Antibody recognition of an SH3 beta-barrel protein from Xanthocytophaga

A tryptophan set in a beta strand, next in sequence to an arginine, was the most distinctive residue of the site. The target was an SH3 beta-barrel fold-containing protein from Xanthocytophaga, and the binder was an antibody Fv. Every structure and outcome described here was predicted by computation, and none was measured.

Target sequence: MKALSNFRLLVMQKAWNLVKETGITLAQALKDAWALVKLQAVKALMKLGAVLVTFRKVDGTVTTRKATRKMDLIPAEKHPKYPARENEYIWVLPFFDTEKQAWRSLKAENLISFSIL

Starting antibody: VH: EVQLVQSGAEVKKPGASVKVSCKASGYTFTYASMHWVRQAPGQGLEWIGGIRLSNGETKYRQKFQGRVTMTADTSTSTVYMELSSLRSEDTAVYYCARAPNDYYDSPFDDPLDVWGQGTLVTVSS VL: DVQVTQSPSSLSASVGDRVTITCRSSQSSGEGYGVDNLSWYLHKPGKAPQLLIYEADELFSGVPDRFSGSGSGTDFTLTISSLQPEDFATYYCMQILNDIYTFGQGTKVEIK

Modelled complex:
Amino acid sequence: MKALSNFRLLVMQKAWNLVKETGITLAQALKDAWALVKLQAVKALMKLGAVLVTFRKVDGTVTTRKATRKMDLIPAEKHPKYPARENEYIWVLPFFDTEKQAWRSLKAENLISFSIL
Amino acid sequence: EVQLVQSGAEVKKPGASVKVSCKASGYTFTYASMHWVRQAPGQGLEWIGGIRLSNGETKYRQKFQGRVTMTADTSTSTVYMELSSLRSEDTAVYYCARAPNDYYDSPFDDPLDVWGQGTLVTVSS
Amino acid sequence: DVQVTQSPSSLSASVGDRVTITCRSSQSSGEGYGVDNLSWYLHKPGKAPQLLIYEADELFSGVPDRFSGSGSGTDFTLTISSLQPEDFATYYCMQILNDIYTFGQGTKVEIK
């Protein structure tokens, strides 16, 4: 109860900052703030293992991918050659698609759902 | 339906400037970036630059730096590209093209999914 | 600056042929958690370009499945499994790296 109320407060504060910075409606800013929080949760889970993520692709179609950021699950030749500044682009989450064997990226506003494997 | 409609053909003399418009419809204008690509006669496609419509951030190919300016009017959902100090080799068809999902602070990393009809710019003395 | 080179520059083929076009970049976009940001476009005279493939191998919605993409790093391929009369066009690959969009020089596909 208290933790959920504090979480909702933090999302509301983020949403108001988005309205102030960008001029979008509060309704859209709330959706985007929730999407960002989900993206951060998915990022944390991907560091621990594989995650099923469902998201909207560039062409608007929906897909589900088996995704990870745990280097033990990624072939060594596919490991990043340079450290990414992980917090530089908080709205974008790079992930390794284990079935395609390639890196993909996921934008917060396109994330629909996720589940642990 | 997503549509990009460009302004009409232009004939210019060397040294002049041209400003081409691209009016967007059918999507949330500020949730994308707009890019300009040209094709000179007998040549391939050449990217000129792009503008993130949420904040006005621009990136230009180095060879156009200093000659190109991209701007937008969100109230009319219109993007403009102005190219100055025109030369005969600037004769080309100029396309605007959308990259979706370019709202928040992120790299330009999306393909060009919807294109305008093109605008012929002819530079001749 | 990134350089993107297509091969061949042109080709002639018959309806039903398998056509392969290659794209080679001087620099990978897939470094530092980056996606292979390579897309393929079809361009016919007097018409706007059309997106076919993005992220090396993702088929854009509405594009016929005879088109496919493959490759990673610096080497990429567009394949047309069975060439149709409407497929004669110039094909361009395009790489995105460091916010810069770079097209290859193009490959003209002519029907015999």

Antibody residues are marked HC (heavy chain) or LC (light chain) and numbered sequentially along each chain, while unmarked residues belong to the target. At the start, LC Tyr33 in CDR-L1 lay against the tryptophan, Trp103. Acidic side chains of CDR-L2 faced Lys57, Arg65, Lys100 and Arg104, and aspartates of CDR-H3 gathered around Lys107.

The first design combined HC S54F with LC G34P and was predicted to be beneficial. HC Ser54 had lacked a stable partner, whereas the phenylalanine rested on Thr22. LC Gly34 had only grazed Trp103, but the proline packed against it, perhaps also stiffening the loop. Either swap could have supplied the gain, and both were kept in what became the current lead.

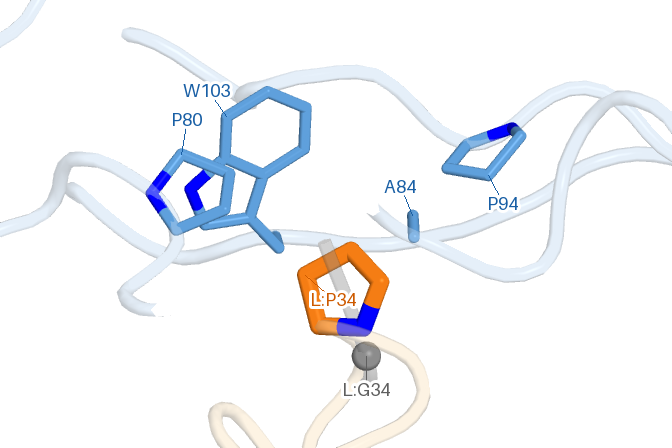
LC G34P is shown near Pro80, Pro94 and Trp103, with the old residue gray, the new one orange and the target's residues blue. These views use one predicted model apiece and draw its polar contacts as dashes; the description keeps to bonds found in a majority of the models.

HC P107V with LC D99S was predicted to be neutral. The valine touched Glu88 where the proline had touched Tyr89, and the serine gave up only a glancing contact with Tyr89. The current lead was unchanged.

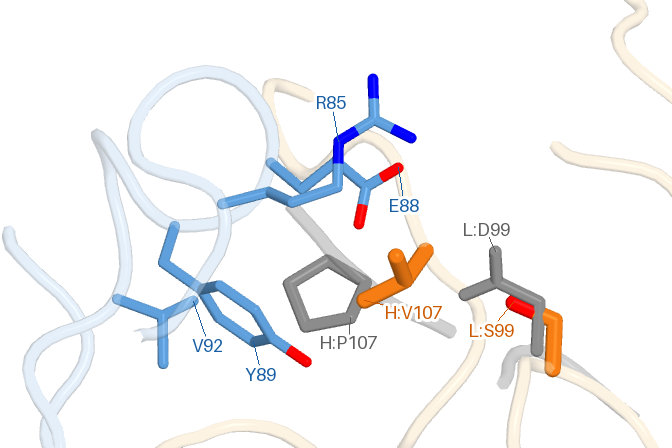
HC P107V and LC D99S are shown with Arg85, Glu88, Tyr89 and Val92.

Pairing HC D105N with LC D57E brought a predicted loss. HC residue 105 made little contact in either form. LC Asp57 had formed salt bridges with Lys100 and Arg104, but the longer glutamate held only Arg104, and nearby LC Glu55 lost its bonds to that arginine. Disturbance of this charged network may have contributed, and neither swap was kept.

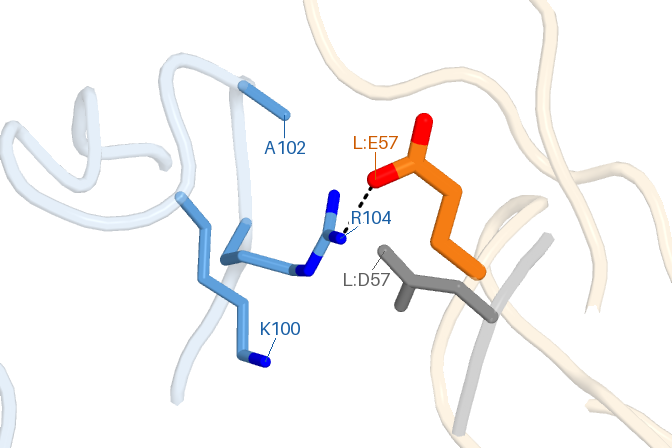
LC D57E is shown with Lys100, Ala102 and Arg104.

The predicted effect of HC F54R with LC E58Y was strongly negative. The arginine still lay on Thr22. The tyrosine packed among the basic side chains and hydrogen-bonded to Arg104, but the glutamate's salt bridges to Lys57, Arg65 and Lys100 were gone. A neutral ring was probably a poor substitute for a carboxylate in so positive a patch.

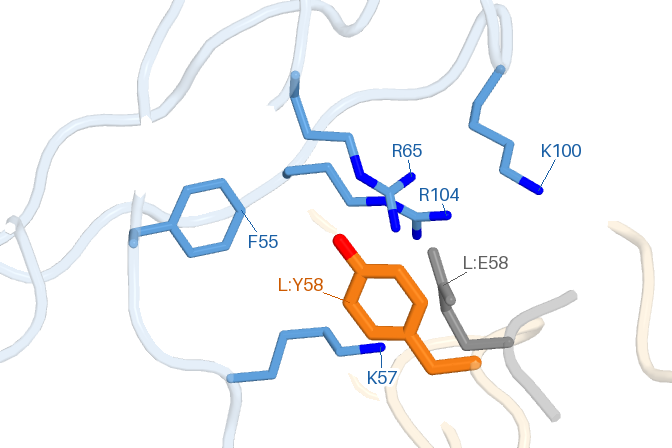
LC E58Y is shown among Lys57, Arg65, Lys100 and Arg104.

A design carrying HC D105I, HC P107I and LC P34F was inferior by the score. The isoleucines changed little, with HC Ile107 still on Tyr89. The phenylalanine, although larger than the proline, hardly reached Trp103, and LC Val35 lost its contact there too, suggesting a poorer fit around the indole.

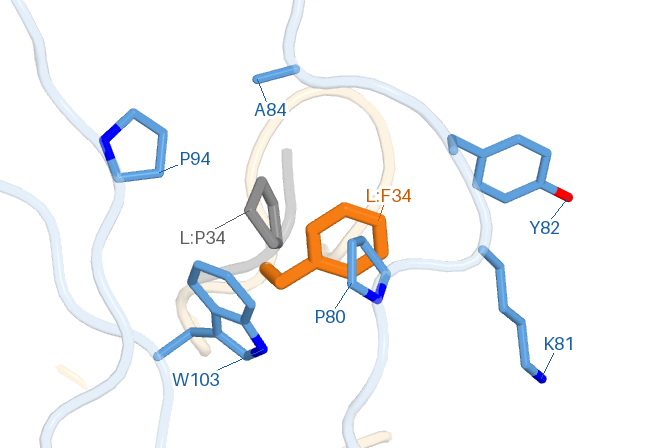
LC P34F is shown with Pro80, Tyr82, Pro94 and Trp103.

HC D109I together with LC G32Y gave a predicted gain. The isoleucine traded a salt bridge with Lys107 for packing on that lysine and Val92, a plausible exchange because much of a lysine side chain is hydrocarbon. The tyrosine lay against Ala84 and Arg85, where the glycine had merely brushed Pro83. This design became the current lead, with the credit undivided between its swaps.

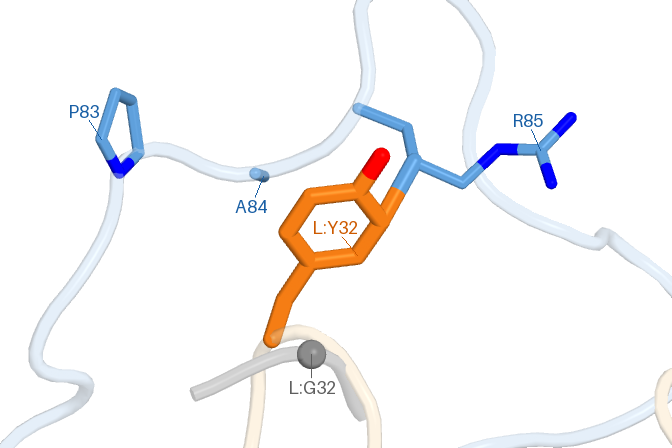
LC G32Y is shown beside Pro83, Ala84 and Arg85.

The combination of HC Y31S, HC D110N and LC P34A was predicted to be deleterious. The serine lost the tyrosine's hydrogen bonds to Gln28 and Asp32, and the uncharged asparagine lost the salt bridge to Lys107. Since the alanine still met Trp103, the missing polar contacts offered the readier explanation.

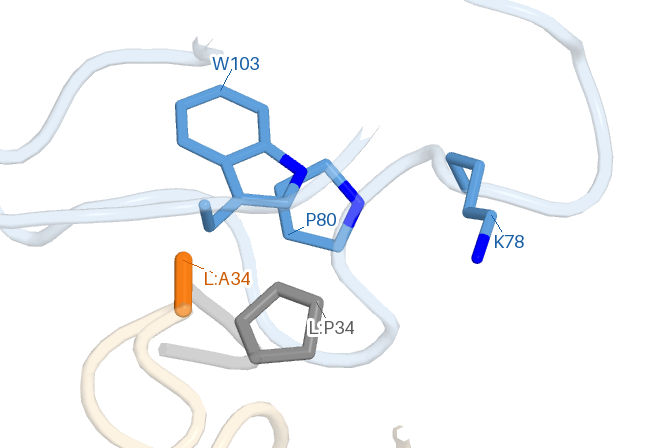
LC P34A is shown with Lys78, Pro80 and Trp103.

LC Y33R with LC D57E produced a large predicted loss. The tyrosine had packed against Pro80, Pro94 and Trp103 while hydrogen-bonding to Arg69 and Glu88, whereas the arginine touched only Tyr89. LC Glu57 again missed Lys100. Prolines and tryptophan offer ring faces that suit an aromatic partner, so removing the tyrosine was probably the greater cost.

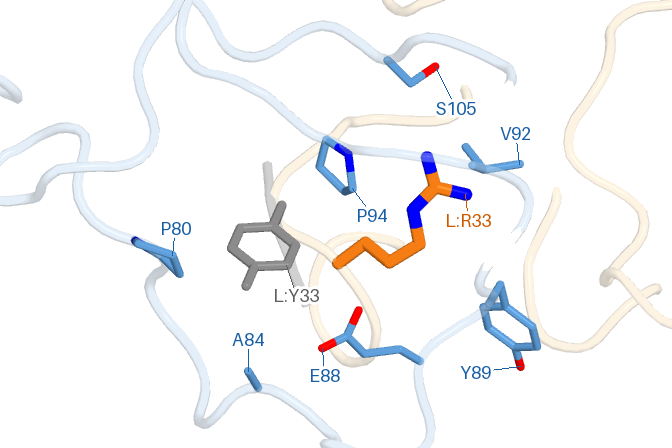
LC Y33R is shown with Pro80, Glu88, Tyr89 and Pro94.

With HC Y104F and LC P34L, the design was far inferior by the score. Lacking the hydroxyl, the phenylalanine stayed on Trp91 but lost the hydrogen bond to Asp32 and the packing on Leu18 and Asp32. The leucine kept Trp103 and took over Pro80 and Pro94 from LC Tyr33, which also lost its bond to Arg69. The bulkier residue apparently gained contacts at its neighbor's expense.

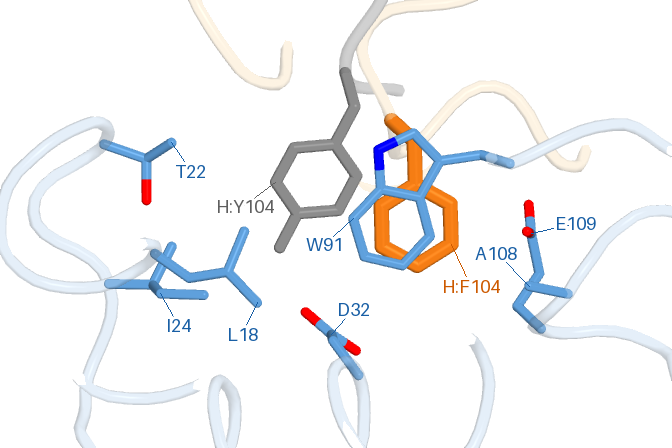
HC Y104F is shown with Leu18, Asp32 and Trp91.

HC N101Y with LC Y33M was predicted to be strongly deleterious. HC Tyr101 retained the backbone hydrogen bond to Lys107 and added packing on Val58, Glu109 and Asn110. The methionine reached Val92 and Pro94 but gave up Pro80, Trp103 and the hydrogen bonds of LC Tyr33. This again pointed to that tyrosine, although its removal was never tested alone.

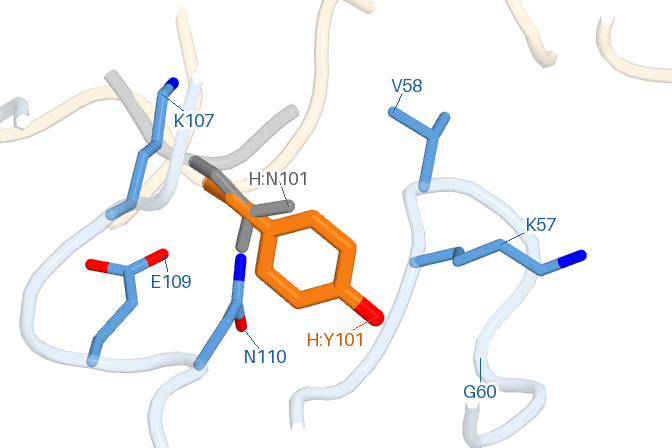
HC N101Y is shown with Val58, Lys107, Glu109 and Asn110.

For LC E58Y with LC F60P, the predicted effect was sharply negative. The glutamate had paired with Lys57, Arg65 and Lys100, and the phenylalanine had rested on Asp59. The new complex could not be modelled reliably, so no new contacts were available to explain the result.

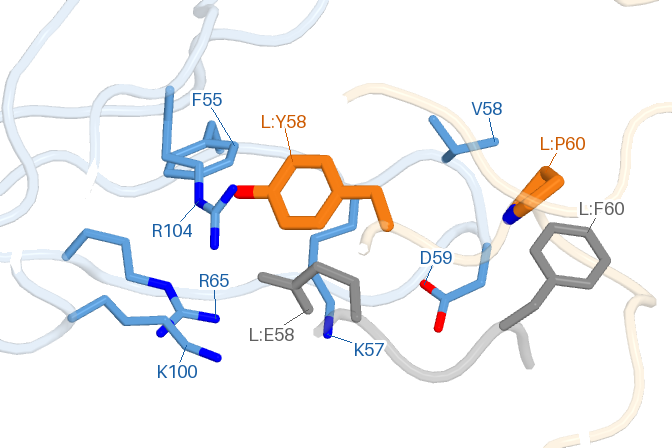
LC E58Y and LC F60P are shown with Lys57, Asp59, Arg65 and Lys100.

HC N101D and HC P107E together led to a predicted loss. The aspartate gave up the asparagine's backbone hydrogen bond and packing at Lys107. The glutamate, replacing proline's packing on Tyr89, bonded to Arg85 and Tyr89 but sat near the like charge of Glu88. LC Tyr33 also slipped from Arg69, Pro80 and Trp103, and these costs seemingly outweighed the new bonds.

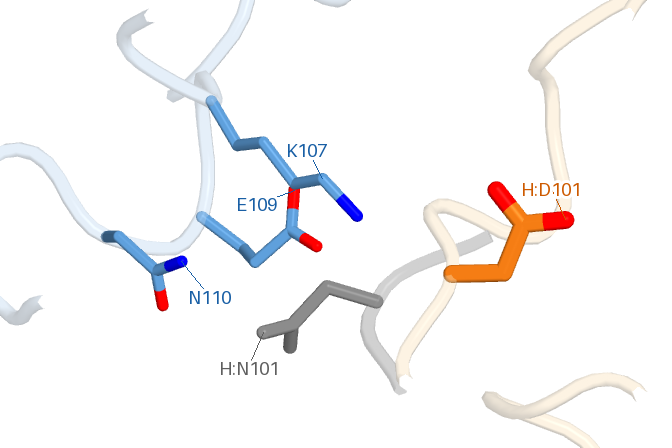
HC N101D is shown beside Lys107, Glu109 and Asn110.

The design bearing HC Y103K, HC P107F and LC N37Y was superior by the score. The lysine exchanged packing on Trp91 and Glu109 for a salt bridge with Asp32. The phenylalanine covered Glu88 as well as Tyr89, and LC Tyr37 hydrogen-bonded to Ser105, where the shorter asparagine had made no lasting contact. HC Asp105 also gained a salt bridge to Lys107. No single swap could be credited, and all three entered the current lead.

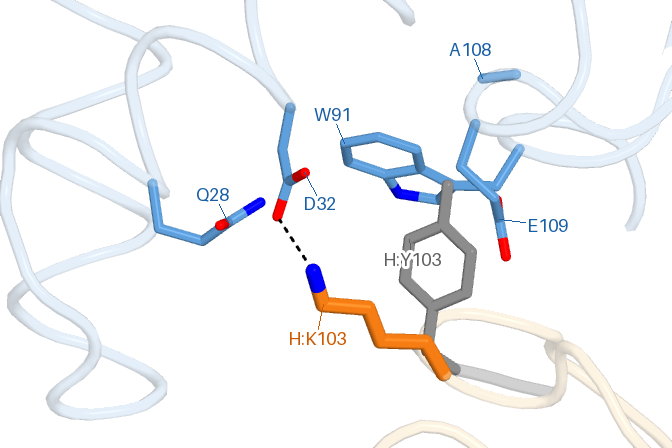
HC Y103K is shown with Gln28, Asp32, Trp91 and Glu109.

HC F107I, LC E31L and LC F60R together left the prediction essentially unchanged. The isoleucine kept Tyr89 but not Glu88, the leucine touched Tyr89 in place of Tyr82, and the arginine only skimmed Asp59. The contacts did not explain why these losses were tolerated, and the current lead stood.

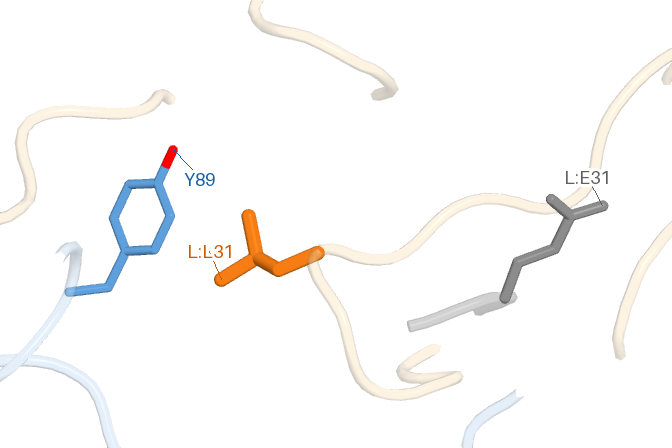
LC E31L is shown near Tyr89, with the old binder laid onto the new pose.

LC E55D with LC S61D was level with the current lead by the score and was not adopted. LC Asp55 replaced a salt bridge and packing at Arg104 with a backbone hydrogen bond. LC Asp61 preserved the serine's backbone bond to Asp59 and added contact with Thr61.

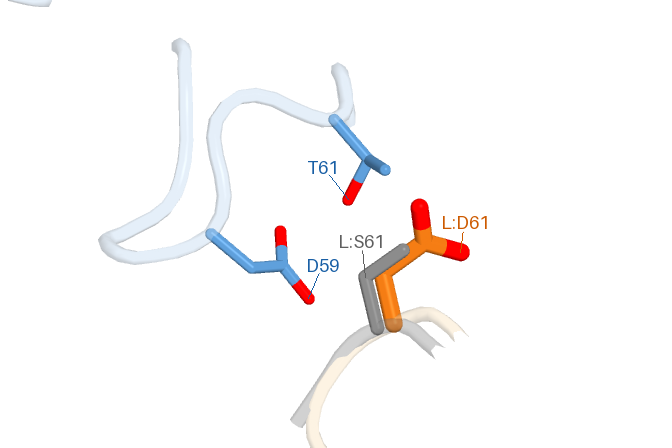
LC S61D is shown with Asp59 and Thr61.

Neither gain nor loss was predicted for HC F54L with LC S61K, and both were set aside. The leucine held Thr22 but released Ile24, while the lysine made the same contacts as LC Asp61 had. Tolerance of either charge suggested that this position worked mainly through its backbone hydrogen bond.

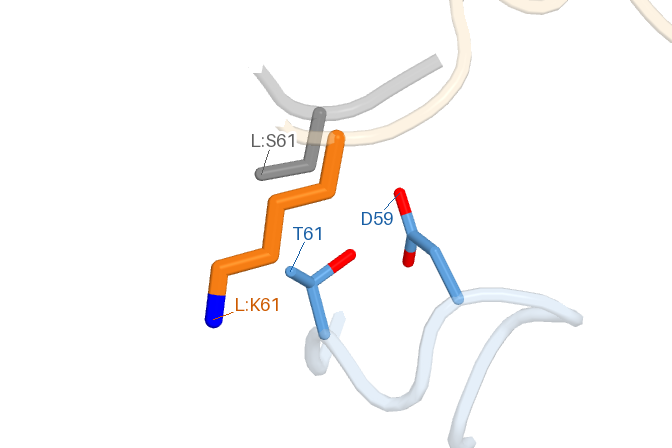
LC S61K is shown with Asp59 and Thr61.

The predicted effect of LC E31Q with LC D57E was neutral, and the current lead stayed. The glutamine lost the backbone bond and close packing with Tyr82, and LC Glu57 once more held Arg104 without Lys100. The earlier losses involving LC D57E may therefore have owed more to the accompanying swaps.

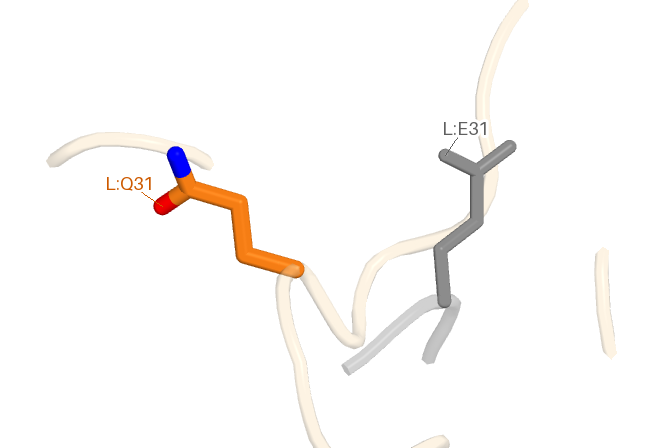
LC E31Q is shown with the old binder laid onto the new pose and no target residue near enough to draw.

The best design overall carried HC S54F, Y103K, P107F and D109I with LC G32Y, G34P and N37Y. It was far superior to the start by the score, and its interface was predicted with confidence.

Final antibody: VH: EVQLVQSGAEVKKPGASVKVSCKASGYTFTYASMHWVRQAPGQGLEWIGGIRLFNGETKYRQKFQGRVTMTADTSTSTVYMELSSLRSEDTAVYYCARAPNDKYDSFFIDPLDVWGQGTLVTVSS VL: DVQVTQSPSSLSASVGDRVTITCRSSQSSGEYYPVDYLSWYLHKPGKAPQLLIYEADELFSGVPDRFSGSGSGTDFTLTISSLQPEDFATYYCMQILNDIYTFGQGTKVEIK

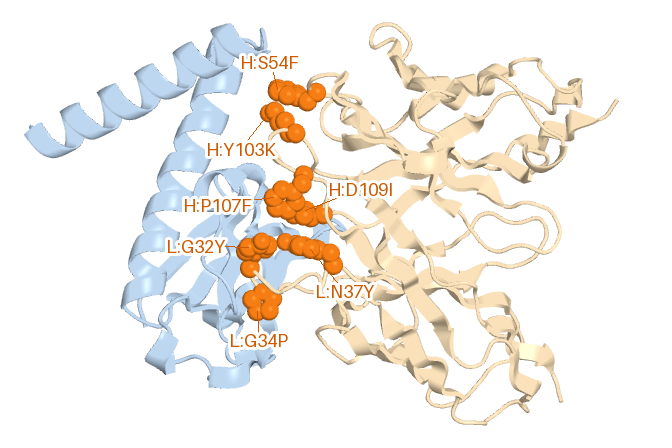
The whole final complex is shown with the target pale blue, the binder pale orange and the side chains that differ from the start as orange spheres.

Because swaps always came in groups, the preferences of single positions remained inferences. The predictions favored tyrosine at LC 33 and a compact proline at LC 34 against Trp103 and its neighboring prolines, and an acidic CDR-L2, especially LC Glu58, facing the basic patch. In CDR-H3 they favored HC Lys103 and HC Tyr104 bonding to Asp32, with HC Asp110 and nonpolar HC Ile109 at Lys107. Tyrosines at LC 32 and LC 37 and hydrophobic side chains at HC 54 and HC 107 accompanied predicted gains, while LC 31 and LC 61 tolerated variety. The predictions went against designs that replaced LC Tyr33, crowded it from LC 34, removed the charge of LC Glu58 or HC Asp110, stripped the hydroxyl from HC Tyr104, or placed an acid at HC 107 beside Glu88.